The target is an acyl-CoA thioesterase from Halobacteriaceae. Its site consists of a β-strand, the neighbouring loops and the start of a helix, and the binder is a 64-residue minibinder. All structures and binding effects here are inferred by computation, not observed in experiments.

Target sequence: MFEYTRTVAVRYQDFDTVGVANNATFATLVEEGRRYYLEDHLGISLDDSRVVLAHLEFDFERPVTEPTSVEVAVRAEDVGSSSFTLAYEVTQHGERIATAQSTQVAVDDAGRPRDLPESWRDALA

Starting binder: MIYIEIEVPREEFDRVELYIQIIVPYFLRSGFRAKLVYDPDGLTVFFYRRDSDDPILEIRVEIV

Co-folded model of the target and the binder:
Amino acid sequence: MFEYTRTVAVRYQDFDTVGVANNATFATLVEEGRRYYLEDHLGISLDDSRVVLAHLEFDFERPVTEPTSVEVAVRAEDVGSSSFTLAYEVTQHGERIATAQSTQVAVDDAGRPRDLPESWRDALA
Amino acid sequence: MIYIEIEVPREEFDRVELYIQIIVPYFLRSGFRAKLVYDPDGLTVFFYRRDSDDPILEIRVEIV
């Protein structure tokens, strides 16, 4: 169940001559959804925290062929001691066009994994 | 199933990834599905027929 959804614009310049959006645009759409979910929905400041992406996966089911908006739904899926996984669903006009997963690891100044702040664990639960 | 492995230095990875990103939409329009898995050592791409979980093509791009 996705509790958070964000509408993201698909720009005309994102389409190639065949009328299909470039896949790099999907990475941008997912990243916007991730940032809004963490920062606006959960209040987690990525600017004040060192977080690295350990894993990123996209499953593309349908092309985006219309220069309109898409809905990017985001939810937390797994929360570990130093890591958390977000799941994403990208839909357009009620049809699922792609899904994604990303795993973030909190790190210290030396780049070593560290425990997630308790406030983050509470917000992600 | 066809398996392709490509080893690239880190400075060439973005260019190879761009080529992969260019071909994916053509597979999607032809009724295939695509899965892209990024890890610190590279990118793995799978293509499937619409109703199958067995990939027809797997491409591994390994950063060396």

At the start, the binder's second strand pairs with the target's strand, with backbone hydrogen bonds from A34, L36 and Y38 to target F60, F58 and L56, respectively. The binder's helix lies against target V18, V20, N23, F60 and P63. Residues below belong to the binder unless marked as the target's, and the incumbent is the best design so far.

## Variant 1: F32Q

F32, in a loop, only grazes target E61. In the model, replacing it with glutamine seems not to matter for binding, so the starting design stays. Q32 is equally peripheral, and Y26 loses its contact with target V18 at no evident cost.

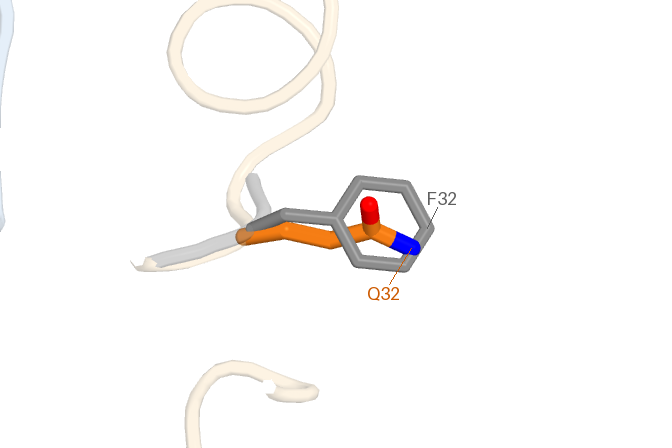
F32Q, with the old side chain gray and the new one orange; target residues, blue in close-ups, are too distant to appear here. In every panel, a dashed line is a polar contact in that particular model; the discussion ignores those that don't recur across predictions.

## Variant 2: L36M

L36 pairs its backbone with target F58 and rests against target F60. With methionine there, predicted binding holds steady, and leucine stays. M36 keeps both interactions, suggesting that either hydrophobic side chain can cover this aromatic surface.

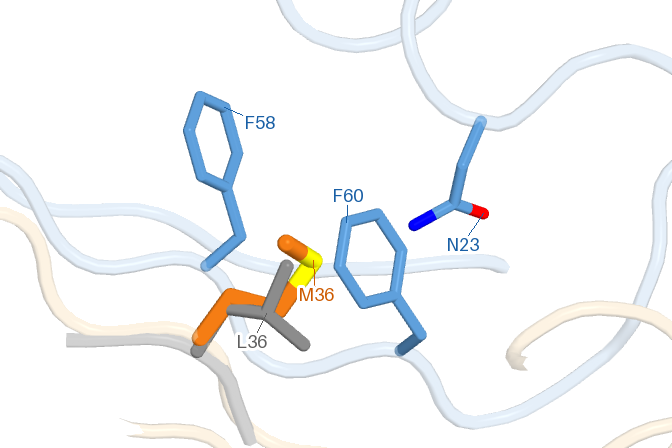
L36M beside target N23, F58 and F60.

## Variant 3: R33L

R33, on the pairing strand, forms a salt bridge with target D59 and leans on target E61. The leucine variant is predicted to outperform the incumbent and takes its place. L33 still lies against target E61, while K35 picks up the bridge to target D59. A shorter, uncharged side chain may suit this position, since the nearby lysine can supply the charge.

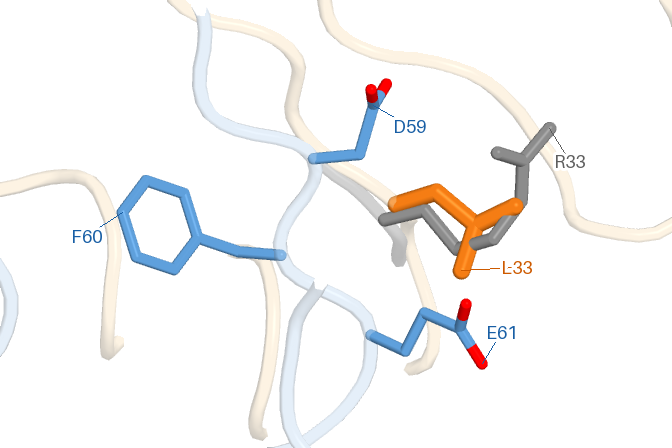
R33L with target D59, F60 and E61.

## Variant 4: L18R

L18, in the helix, has no lasting contact with the target. An arginine here would probably leave binding untouched, according to the model, and the variant is dropped. R18 finds no steady partner either.

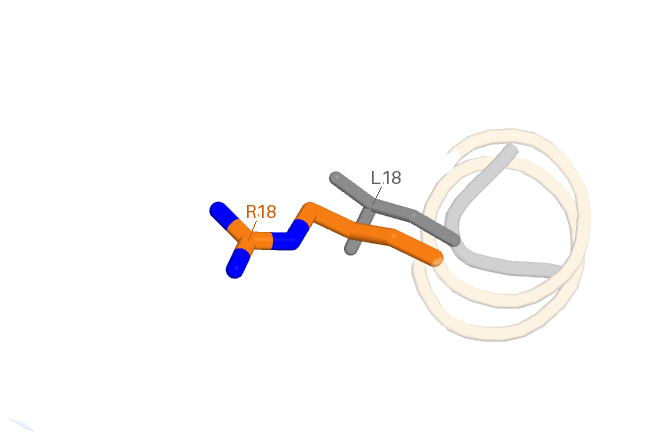
L18R, with no target residue near enough to show.

## Variant 5: M1H

The N-terminal M1 makes no consistent target contact. With histidine, computed binding is essentially unchanged, and the incumbent stays. H1 also remains off the interface, and a new contact between A34 and target F60 brings no clear benefit.

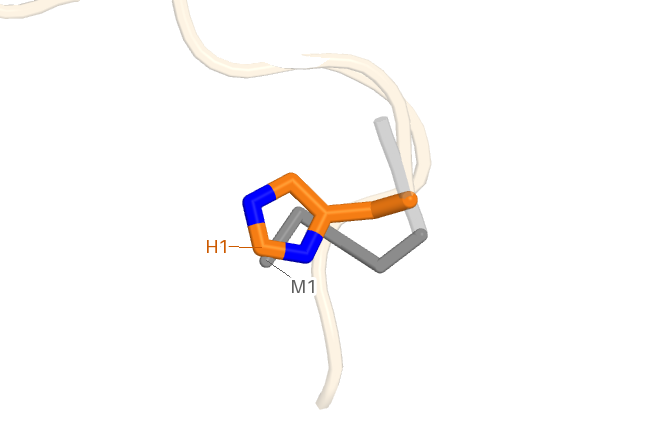
M1H, with no target residue in range.

## Variant 6: R29W

In the incumbent, the helix residue R29 just brushes target V18 and V20. Between arginine and tryptophan, neither gives the better predicted binder, so arginine remains. W29 spreads over target V20, P63 and T65, so extra contact alone is apparently not enough.

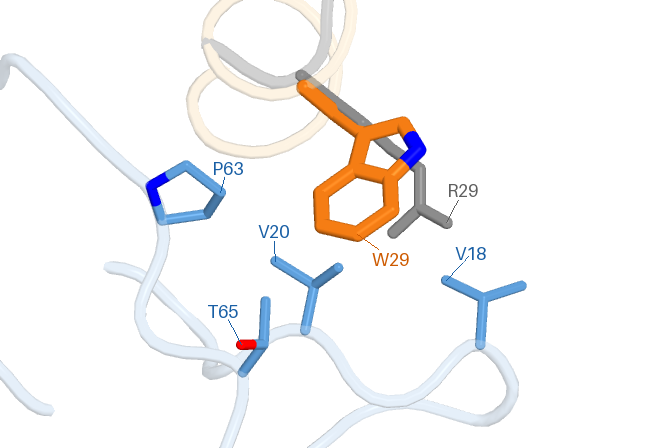
R29W among target V18, V20, P63 and T65.

## Variant 7: E17D+L18R+Q21G+R29M

Of these helix residues, E17 and L18 have no steady partners, Q21 touches and hydrogen-bonds to target N23, and R29 skims target V18 and V20. The combination seems to help modelled binding and becomes the incumbent.

G21 now makes a backbone-to-backbone hydrogen bond with target N23, and the backbone of R18 bonds to target N22. M29 covers the nonpolar target V18, V20 and P63, L28 reaches target R62, and D17 remains unengaged. Removing the side chain at 21 plausibly lets the backbones approach, but no single replacement can be credited, and L18R alone was neutral.

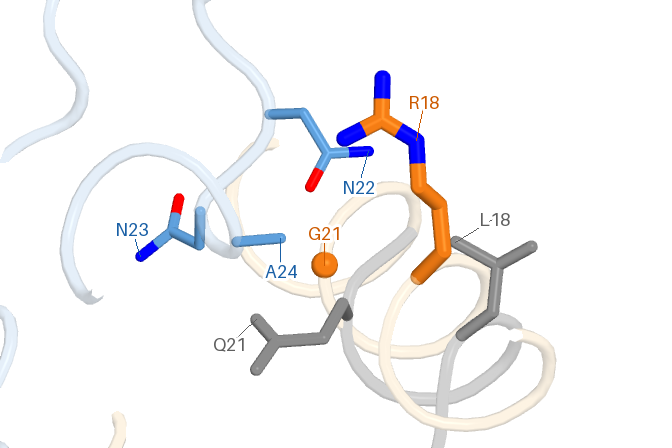
Q21G and L18R near target N22, N23 and A24.

## Variant 8: R50K

From a loop, R50 hydrogen-bonds to the backbone of target E61. When lysine is introduced, predicted binding holds steady, and the incumbent is kept. K50 has no lasting contact, which suggests that the bond contributes little.

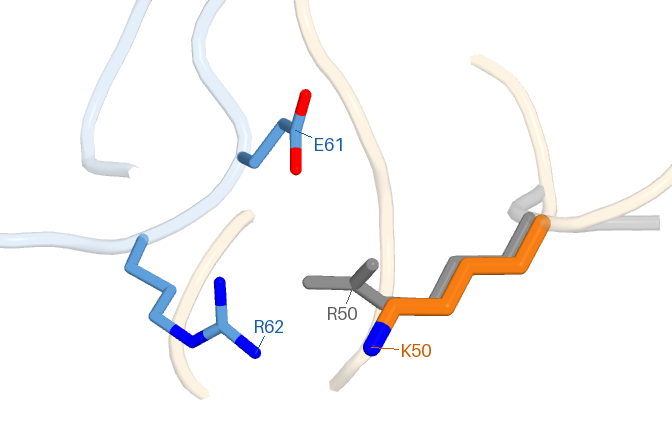
R50K near target E61 and R62.

## Variant 9: A34Y

A34 pairs its backbone with target F60. The tyrosine variant is predicted to underperform the incumbent by a wide margin and is discarded. Y34 keeps the pairing, touches target F60 and hydrogen-bonds to target N23, which L36 now contacts too. However, V24 and P25 lose target N23, and R18 loses its bond to target N22. The bulky ring probably pries the helix off the target.

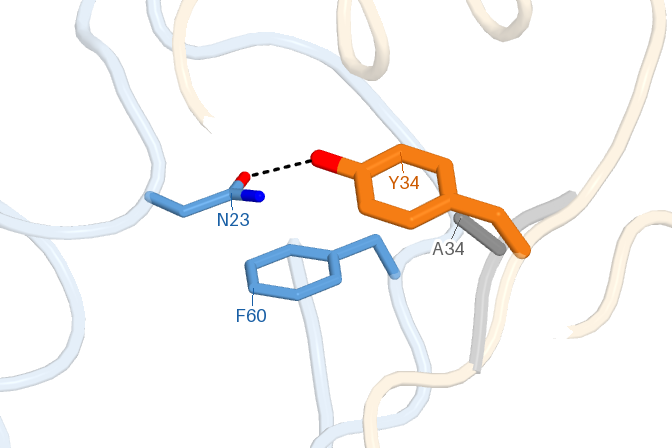
A34Y with target N23 and F60.

## Variant 10: P40L

The loop residue P40 hardly reaches target A54. Leucine would be expected to leave binding much as it is, and is not adopted. L40 only skims target L53 and A54. The bond from R18 to target N22 disappears again, so its loss alone is unlikely to explain the A34Y result.

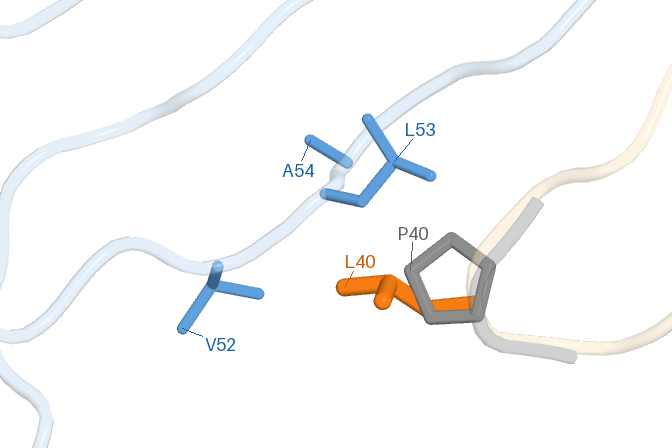
P40L near target V52, L53 and A54.

## Variant 11: V24I

V24, in the helix, sits against target N23. With isoleucine, predicted binding is improved, and the replacement is carried forward. I24 touches both target N23 and F60, and A34 also settles against target F60. The extra carbon seems to fill a small gap where the binder's helix and strand meet that ring.

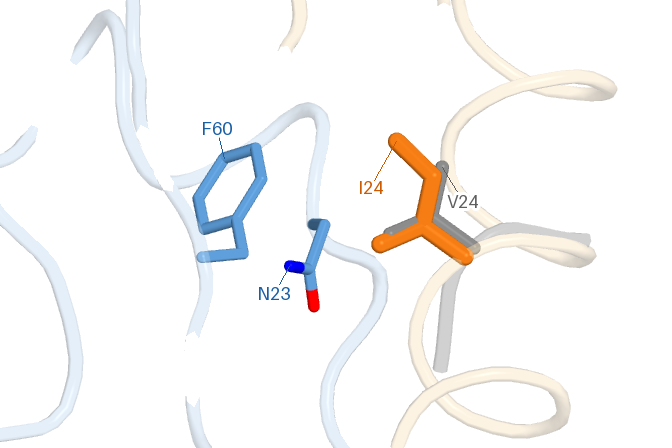
V24I with target N23 and F60.

## Variant 12: L33R

This replacement restores the original arginine where L33 rests on target E61. Of the two designs, the incumbent is the better predicted binder and stays. R33 merely grazes target F60 without recovering its salt bridge, and L28 loses contact with target E61. This supports the idea that arginine fits poorly here despite the acidic neighbours.

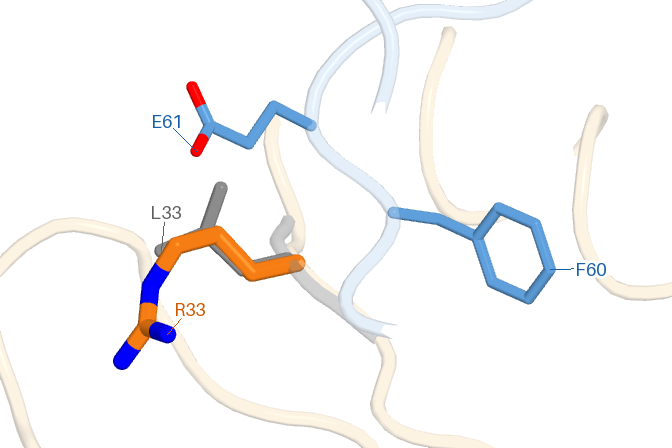
L33R beside target F60 and E61.

## Variant 13: R50K

The same replacement now comes with I24 present and R50 still bonded to the backbone of target E61. It again seems not to matter for computed binding, so arginine stays. As before, lysine gives up a contact that appears dispensable.

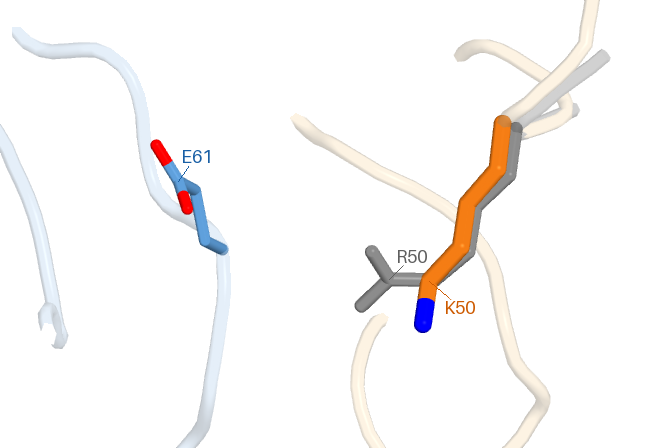
R50K near target E61.

## Variant 14: I22V+I24L+L28A+R50E

I22 brushes target N22, I24 contacts target N23 and F60, L28 lies along target F60 through P63, and R50 bonds to target E61. When these replacements are introduced, predicted binding declines sharply, and they are dropped.

The model cannot place the binder reliably, so there are no new contacts to read. Shortening L28 could remove important packing, and E50 could repel target E61, but the individual effects cannot be separated.

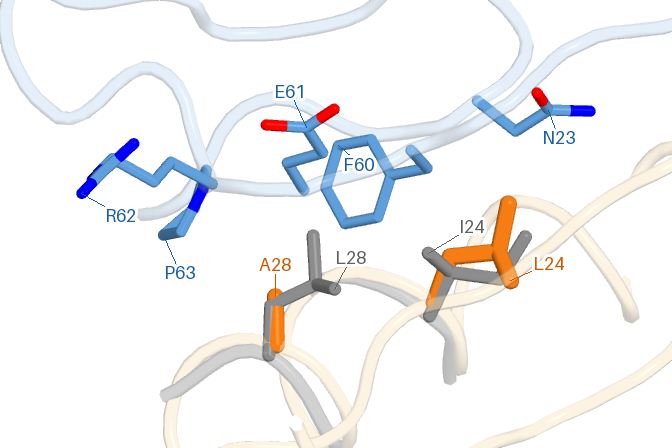
L28A and I24L with target N23 and F60 through P63.

## Variant 15: V37Y

V37, on the pairing strand, lies against target E57. The tyrosine variant underperforms the incumbent in the prediction and is set aside. Y37 touches target H55 as well as E57, but K35 loses its salt bridge to target E57. The added packing may not repay the disturbed charge pair.

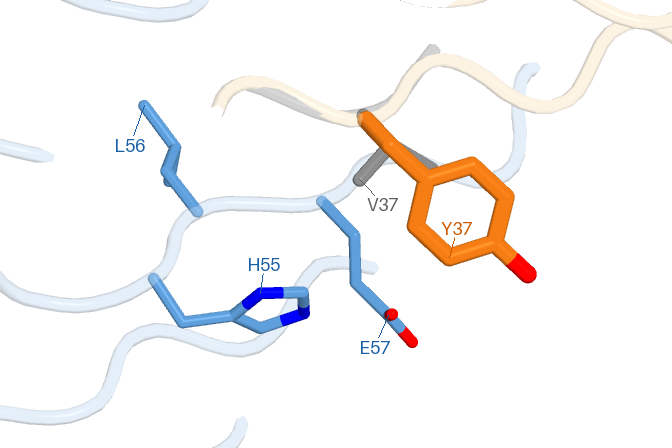
V37Y alongside target H55, L56 and E57.

## Variant 16: L28F+L33H+A34G+Y38E

L28 covers target F60 through P63, and L33 touches target E61. A34 and Y38 provide strand pairing, with A34 against target F60 and Y38 against target L56 and F58. Making these replacements is predicted to compromise binding severely, so the incumbent stands.

No dependable bound arrangement emerges. Glycine may loosen the strand, glutamate may suit the hydrophobic patch poorly, and phenylalanine may crowd the helix, but none is tested alone.

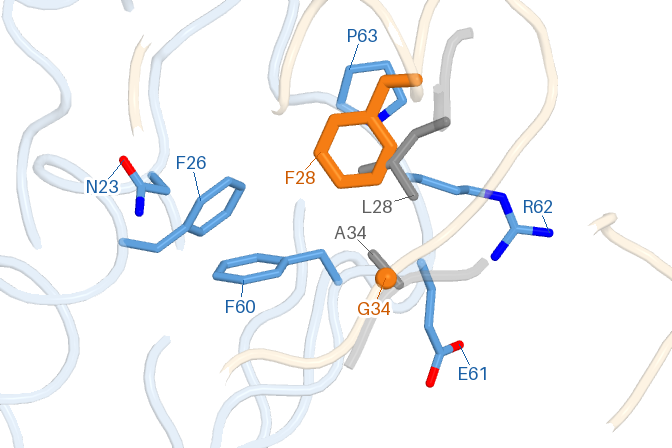
L28F and A34G with target N23, F26 and F60 through P63.

## Variant 17: D17F+R18T+L33T+D39M

D17 and D39 lightly touch target A24 and A54, respectively, R18 bonds to target N22, and L33 rests on target E61. Modelled binding is about unchanged, and the set is not kept.

F17 gains packing against target A24 and A27, and T18 retains the bond to target N22, as a backbone interaction allows. T33 and M39 make only glancing contacts, while L36 loses its packing with target F60 and Y38 with target F58. Gains and losses may cancel.

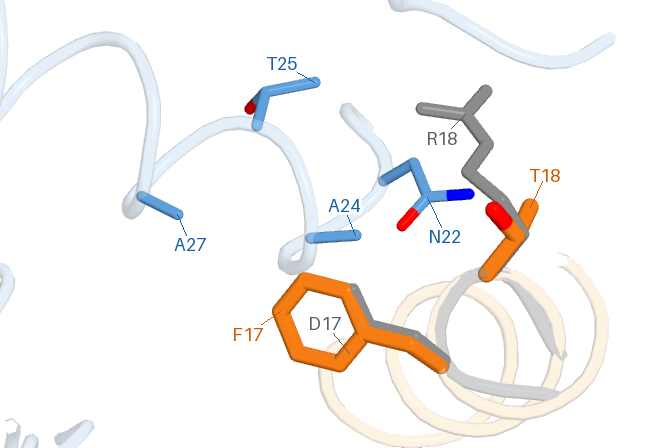
R18T and D17F near target N22, A24, T25 and A27.

## Variant 18: I22G

I22, in the helix, only brushes target N22. Of the incumbent and the glycine variant, the better predicted binder is the variant, which takes over. G22 touches target N22 just as lightly, so its contacts do not explain the gain. Less bulk might let the helix settle against the target's loop.

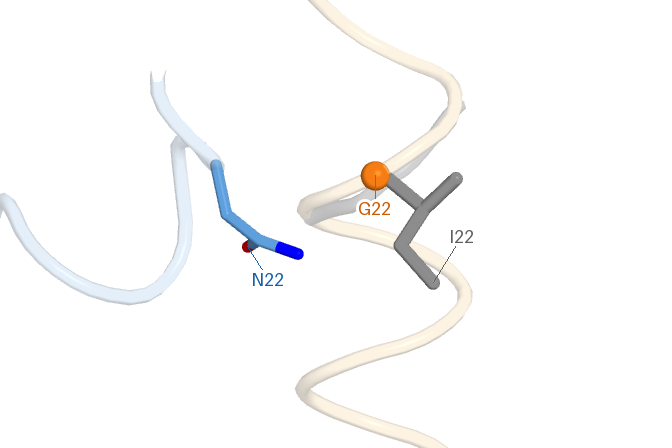
I22G beside target N22.

## What the target wants

The best design carries E17D+L18R+Q21G+I22G+V24I+R29M+R33L. It is predicted to bind far better than the start, with a confidently modelled interface.

Final binder: MIYIEIEVPREEFDRVDRYIGGIIPYFLMSGFLAKLVYDPDGLTVFFYRRDSDDPILEIRVEIV

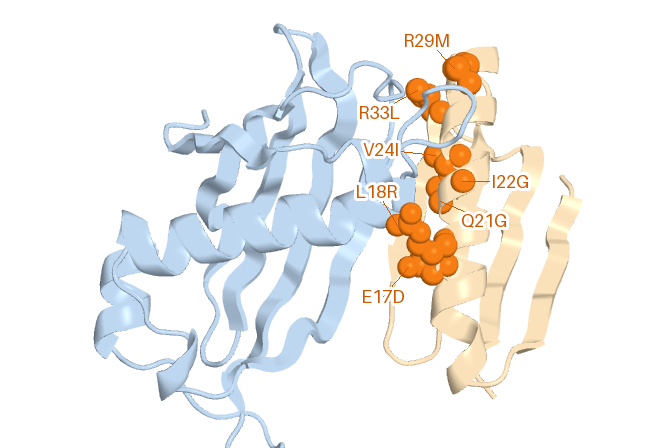
The final complex, with the target pale blue, the binder pale orange and side chains that differ from the start as orange spheres.

The predictions favor a binder strand paired with target L56, F58 and F60 through positions 38, 36 and 34. That strand has a small alanine at 34, leucine or methionine at 36, and a tyrosine at 38 covering target L56 and F58, although that tyrosine is never varied alone. K35 serves the acidic target E57 and D59, and leucine is preferred to arginine at 33.

In the helix, the predictions favor glycine at 22 and, as part of a combined change, at 21, facing target N22 and N23. Hydrophobic side chains follow: isoleucine at 24 against target F60, leucine at 28 along target F60 through P63, and P25, Y26 and M29 around target V20. Y26 also hydrogen-bonds to target D16.

They argue against tyrosine at 34 or 37, arginine at 33, and changing several central packing residues at once. A larger side chain that adds contacts of its own can still lower predicted binding when its neighbours lose theirs.